Swapping side chains on a nanobody against GADD45 beta

Our target is bovine growth arrest and DNA damage-inducible protein GADD45 beta: MTLEELVACDNAAQKMQTVSAAVEELLVAAQLQDRLTVGVYESAKLMNVDPDSVVLCLLAIDEEEEDDIALQIHFTLIQSFCCENDIDIVRVSGMQRLAQLLGEPAETQGTTEARDLHCLLVTNPHTDTWKSHGLVEVASYCEESRGNNQWVPYISLQER

Our starting nanobody, numbered sequentially along its chain, is: QVQLVESGGGLVQAGGSLRLSCAASGFTSSAIAMGWYRQAPGKEREFVAAIIEIRGSTYYADSVKGRFTISRDNAKNTVYLQMNSLKPEDTAVYYCAVYGTSESSSGRYRWYWGQGTQVTVSS

A model of the two together, with the target as the first chain:
Amino acid sequence: MTLEELVACDNAAQKMQTVSAAVEELLVAAQLQDRLTVGVYESAKLMNVDPDSVVLCLLAIDEEEEDDIALQIHFTLIQSFCCENDIDIVRVSGMQRLAQLLGEPAETQGTTEARDLHCLLVTNPHTDTWKSHGLVEVASYCEESRGNNQWVPYISLQER
Amino acid sequence: QVQLVESGGGLVQAGGSLRLSCAASGFTSSAIAMGWYRQAPGKEREFVAAIIEIRGSTYYADSVKGRFTISRDNAKNTVYLQMNSLKPEDTAVYYCAVYGTSESSSGRYRWYWGQGTQVTVSS
């Protein structure tokens, strides 16, 4: 391994660490301000009704779920929609961290209200000037990824 | 045994200032977010301001930007809201909100709310 290759690997790891923190901050900020839509079905509904409000789409899936054909079909449709509407889209792993971060409840007695976390939409409805520091950073990451022909870049959430 | 103790509310004339504080205890780690919401009579609760610990970023509702400042004392797990240039439409019950973990939350973040403090701005 050359020095150039070693430096490139370290830079990629630091970028992943930085964008992971940005996604976590962004999700907490969006949830705090009611700017987060959660669920594959709920996200599809919003995209059909008010796609202009959507500023970021996150497709969350871990390796053990990659064989779920129904989920992959939904992901393909959502990806196509985002591409056609110039909506930034990322693929995220770390479902346990994601559930923890979004405050998914422990198992409830006989009535589970756990949300489907496989698709998340960050929205900016209406004309306000809402900005998340994390959103700016994730958008930059998406732009760089498109420059490298990676239209749905990958982000790994770190467990703590 | 999560406790949020709010203070600093009261009656003030338009154009005046108030400083709200909220002391939080009973969390297993630093809260991931601390902030303020408000609710006027007959209206829905609305977001006012928050600090998010992950990157230390602050967020404000458009209606309060430039007038309100949120800050935090990590050593005491206390969040403050400095409210300047107050308007009658700022009249509401202000609630401290903390997003964090406790022993009973099993490592999951949950919302904890204070009892609220009344802010009344007279013209």

Every structure and binding effect here is predicted by computer, not measured at the bench.

We begin in the nanobody's CDR3, with phenylalanine in place of Tyr99, which hydrogen-bonds to the target's Gln31 and to the backbone of Leu101 and Gly103. With this swap, the predicted complex is about as tight as before. The ring loses those bonds but rests against target Val28, Leu101 and Gly103, so packing may compensate. The starting design remains the parent, our best so far.

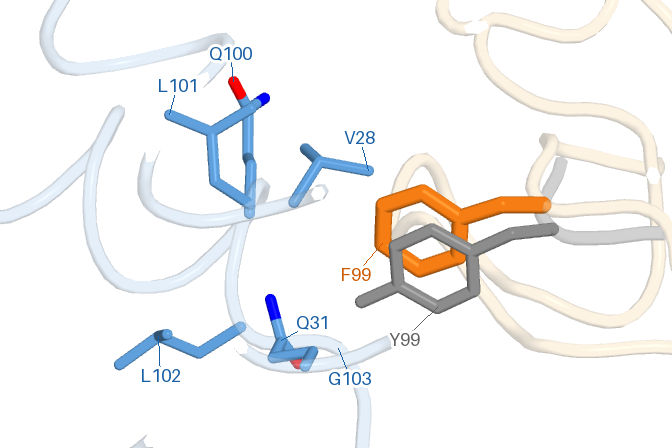
Phenylalanine (orange) in place of Tyr99 (gray), with target residues in blue, including Val28, Gln31, Leu101 and Gly103. In every panel, a dashed line is a polar contact in that particular model; some don't hold up in repeat predictions, and the text doesn't count them.

Next, in CDR2, come glycine in place of Ala50, valine in place of Ile52 and alanine in place of Tyr59. Ala50 grazes the target's Leu32, Ile52 lies against Val28, Ala29 and Leu32, and Tyr59 hydrogen-bonds to Glu25 and Ser132. The model says the trio greatly weakens the interface, and it finds no reliable pose. Shrinking all three probably removes too much contact surface, though we cannot blame any one swap. We keep the parent.

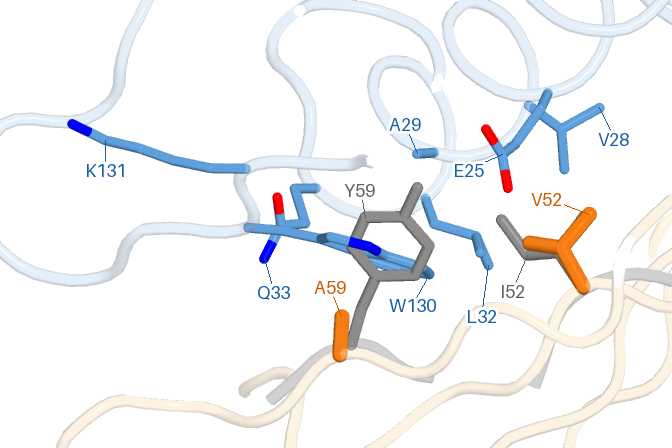
Alanine in place of Tyr59 and valine in place of Ile52, with target Glu25, Val28, Ala29, Leu32 and Gln33.

Now take methionine in place of Tyr109, a CDR3 residue that leans on the target's Gln100 and Leu101 and shares a backbone hydrogen bond with Gln100. Predicted affinity stays essentially flat. Methionine still touches Gln100, suggesting that a ring is optional here, but the parent stands.

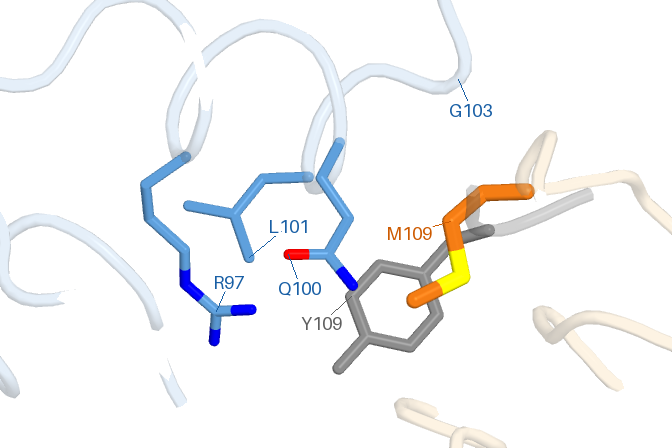
Methionine in place of Tyr109, with target Arg97, Gln100 and Leu101.

The following variant has valine in place of Ile32 in CDR1, proline in place of Ile54 and phenylalanine in place of Tyr59. Ile32 brushes the target's Val28 and Leu101, Ile54 sits against Glu24 and Glu25, and Tyr59 makes its bonds to Glu25 and Ser132. The computed verdict is detrimental, with no trustworthy pose. Proline may distort CDR2, or the missing hydroxyl may matter. We leave all three behind.

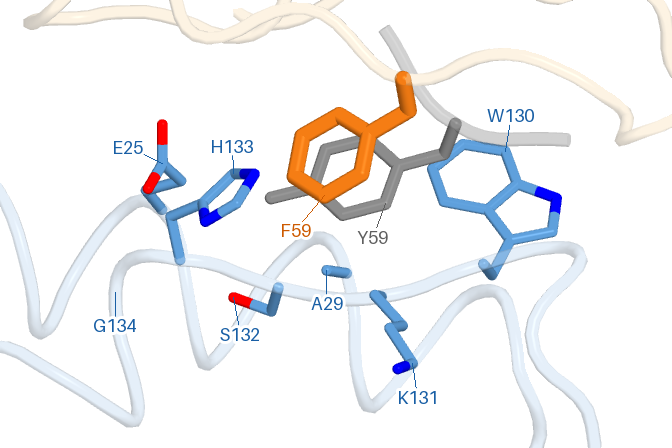
Phenylalanine in place of Tyr59, with target Glu25, Ala29, Trp130 and Ser132.

Consider arginine in place of Gly107, whose backbone in CDR3 hydrogen-bonds to the target's Gln100. When arginine goes in, the predicted complex is tighter. It only skims target Gln96 and Gln100, while the nanobody's Tyr109 gains a hydrogen bond to target Arg97. That bond also appears in the Phe99 variant without a net benefit, so the contacts explain little. Perhaps replacing a flexible glycine steadies the loop. This becomes the parent.

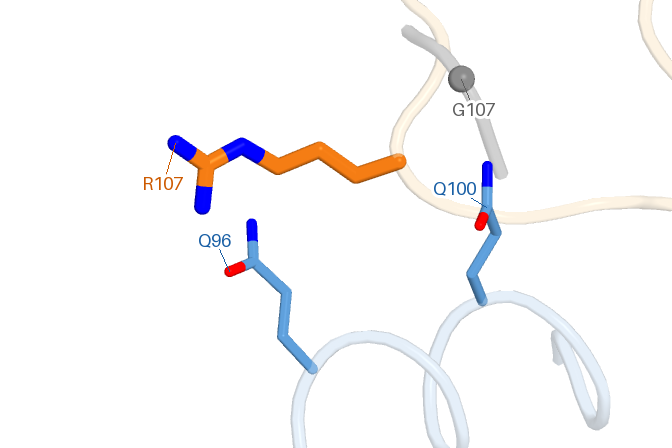
Arginine in place of Gly107, with target Gln96 and Gln100.

Now we combine threonine in place of Arg55, glycine in place of Arg107 and aspartate in place of Trp111. Arg55, in CDR2, lies along the target's Ala21, Ala22 and Glu25 and forms a salt bridge with Glu137. Arg107 makes its light contacts, and Trp111, in CDR3, covers target Leu32. The model says these swaps weaken the interface. The nanobody docks differently, with Thr55 bonding to target Asp10 and Asp111 near the like-charged Glu4. Putting a charge against leucine may disfavor the old pose, but the helpful Arg107 is gone too. The parent stays.

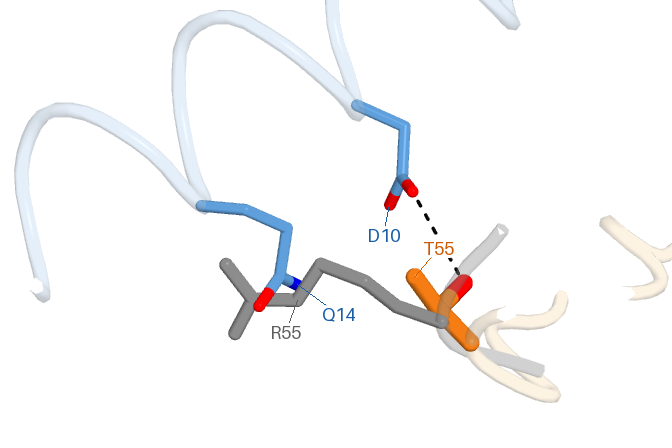
Threonine in place of Arg55, with the old binder laid onto the new pose, and target Asp10 and Gln14.

Another variant puts isoleucine in place of Glu53, valine in place of Arg55 and glycine in place of Arg107. Glu53, in CDR2, has no lasting target contact, and the arginines sit as just described. Predicted affinity drops sharply, and no dependable pose emerges. Glu53 might support the loop's shape, but we cannot separate its role from the loss of the arginines. We carry none of this forward.

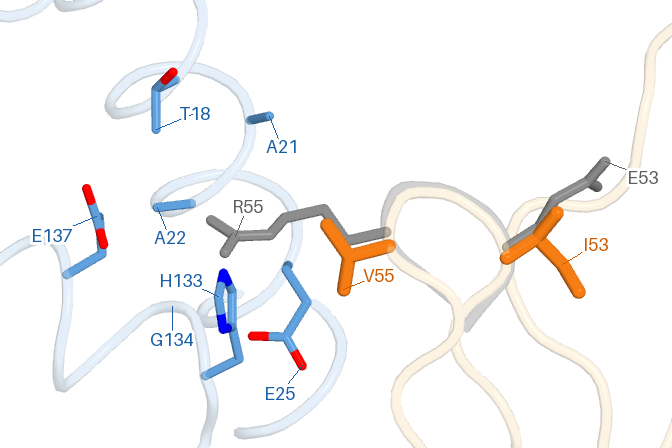
Valine in place of Arg55 and isoleucine in place of Glu53, with target Ala21, Ala22, Glu25 and Glu137.

Then come alanine in place of Ile32, isoleucine in place of Arg108 and phenylalanine in place of Trp111. The outgoing residues respectively graze the target's Leu101, rest on Gly103 and cover Leu32. The computed verdict is strongly beneficial. The nanobody's Ala32 makes no steady contact, Ile108 in CDR3 spreads across target Gln100, Gly103 and Glu104, and Phe111 still covers target Leu32, now joined by the nanobody's Ala33. Compact nonpolar side chains may let the surfaces fit more closely, although the credit belongs to the set. All three enter the parent.

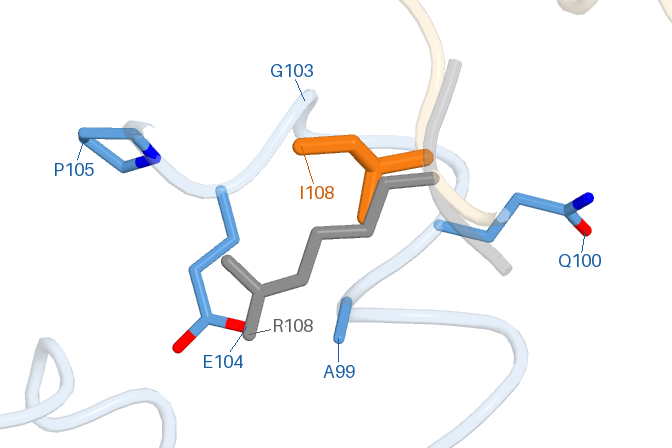
Isoleucine in place of Arg108, with target Gln100, Gly103, Glu104 and Pro105.

We turn to histidine in place of Ile52, which in this parent touches the target's Glu25, Val28 and Ala29. With histidine there, the predicted complex is much weaker. The ring loses Ala29, and despite new contacts elsewhere, the nanobody's Ile54 loses target Glu24 while Arg55 loses Ala21 and Ala22. A flat, polar ring probably fits this largely nonpolar patch of helix poorly and displaces its neighbors. We keep isoleucine.

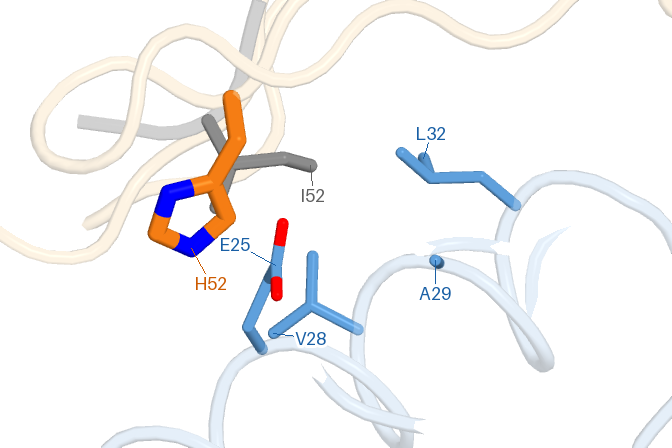
Histidine in place of Ile52, with target Glu25, Val28, Ala29 and Leu32.

Here is valine in place of Arg55 on its own, replacing the residue that spans the target's Ala21, Ala22, Glu25 and Glu137. The model says the interface is about as strong as before. Valine touches target Glu25 and His133, so the salt bridge seems dispensable, and this swap alone probably does not explain the earlier triple's large loss. The parent is unchanged.

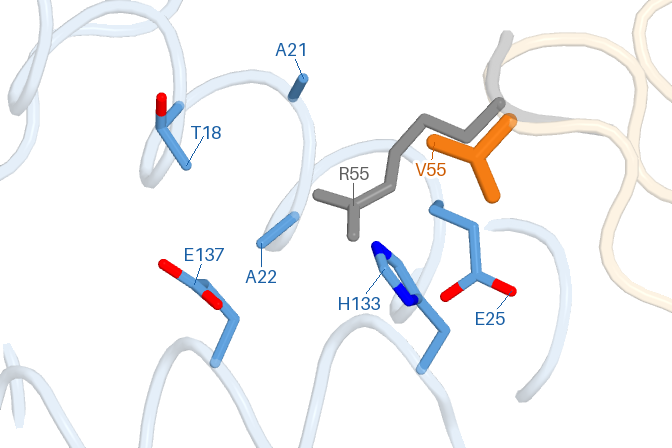
Valine in place of Arg55, with target Ala21, Ala22, Glu25, His133 and Glu137.

At the same position, with the same contacts at stake, we put tyrosine in place of Arg55. Predicted affinity goes up. Tyrosine keeps the packing on target Ala21, Ala22 and Glu25, adds His133 and hydrogen-bonds to the backbone of Ala22. A broad ring with a hydroxyl likely fills this site better than flexible arginine or short valine. Tyr55 joins the parent.

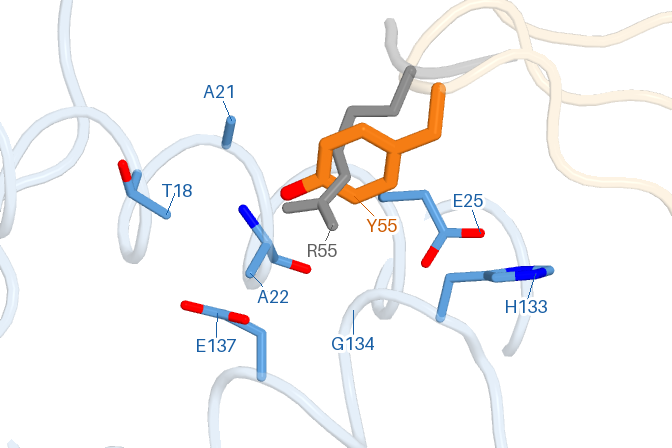
Tyrosine in place of Arg55, with target Ala21, Ala22, Glu25 and His133.

Back in CDR3, we have glutamate in place of Arg107, which now just brushes the target's Gln100. The computed verdict is inconsequential. Glutamate touches Gln100 just as lightly, so positive charge is unlikely to be why arginine improves on glycine. Arginine stays.

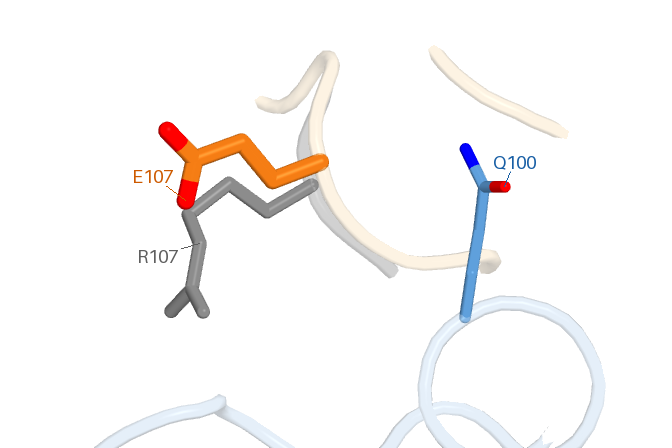
Glutamate in place of Arg107, with target Gln100.

Next is phenylalanine in place of Tyr109, which hydrogen-bonds to the target's Arg97 alongside its contacts with Gln100 and Leu101. When the hydroxyl is removed, the predicted complex is little different. The Arg97 bond disappears, while the packing and the backbone bond to Gln100 survive, suggesting that the hydroxyl adds little. We retain tyrosine.

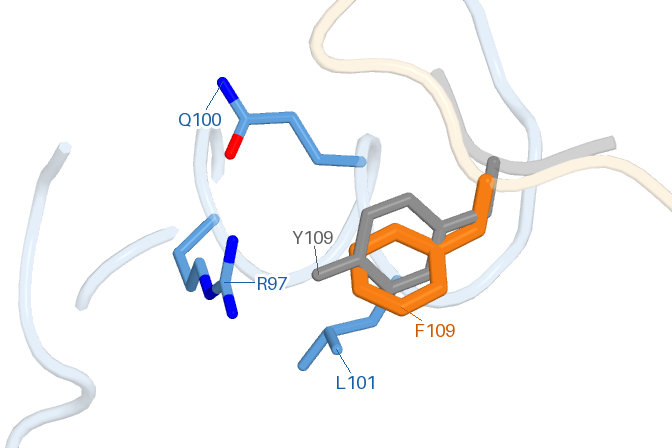
Phenylalanine in place of Tyr109, with target Arg97, Gln100 and Leu101.

Now comes threonine in place of Arg107, again replacing that glancing contact with the target's Gln100. The model says the interface holds at about the same strength. Threonine bonds to Gln100 through its backbone. Three quite different side chains perform alike, which fits the idea that avoiding glycine is what counts. The parent stands.

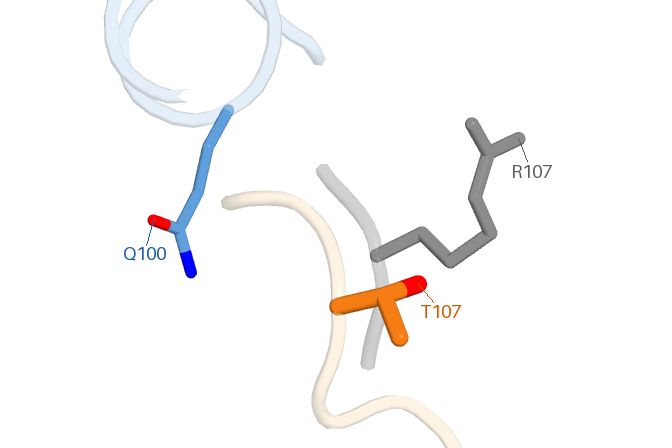
Threonine in place of Arg107, with target Gln100.

We also have serine in place of Thr101, a CDR3 residue with no persistent target contact. Predicted affinity is roughly level. Serine makes no steady contact either, so the lost methyl group probably has little to do with binding. We keep threonine.

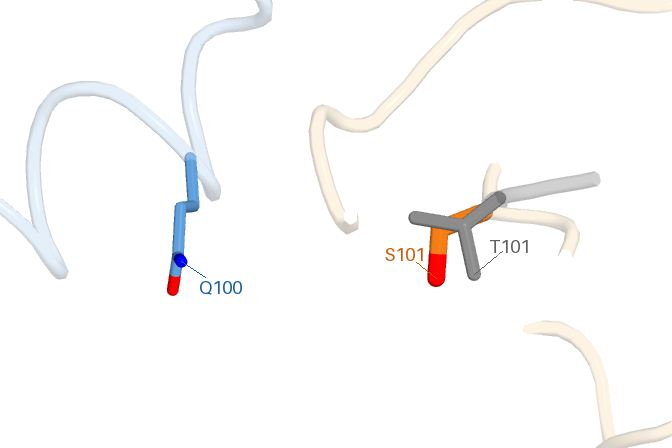
Serine in place of Thr101, with target Gln100.

Our best design overall therefore carries Ala32, Tyr55, Arg107, Ile108 and Phe111. It has a confidently modelled interface and is predicted to bind far better than the start.

Its sequence is: QVQLVESGGGLVQAGGSLRLSCAASGFTSSAAAMGWYRQAPGKEREFVAAIIEIYGSTYYADSVKGRFTISRDNAKNTVYLQMNSLKPEDTAVYYCAVYGTSESSSRIYRFYWGQGTQVTVSS

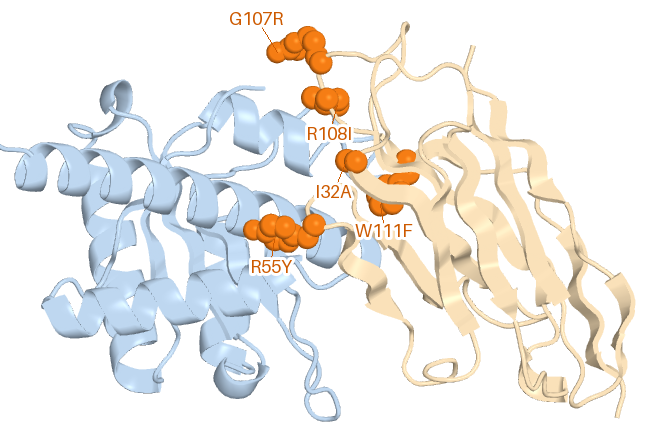
The whole final complex, with the target pale blue, the nanobody pale orange and side chains that differ from the start as orange spheres.

So what does this target want? Along its helix from Ala21 to Gln33, the predictions favor close packing from CDR2: a branched nonpolar residue at nanobody position 52, beside Ile54, and tyrosine at 55. Ser57 and Tyr59 supply hydrogen bonds to target Glu25, though neither is tested alone. The nanobody's Ala33, Tyr99 and Phe111 gather around target Leu32, with framework Tyr37 bonding to its backbone and Phe47 resting on Gln33.

Around the target's Gln100 to Glu104, the predictions favor isoleucine at nanobody position 108, in combination with Ala32 and Phe111, and a residue other than glycine at 107. Position 99 accepts either tyrosine or phenylalanine, and 109 accepts those or methionine. The clearest thing to avoid is histidine at 52. On less direct evidence, the predictions also discourage shrinking several CDR2 contacts together, proline at 54 and an acidic residue facing the target's Leu32.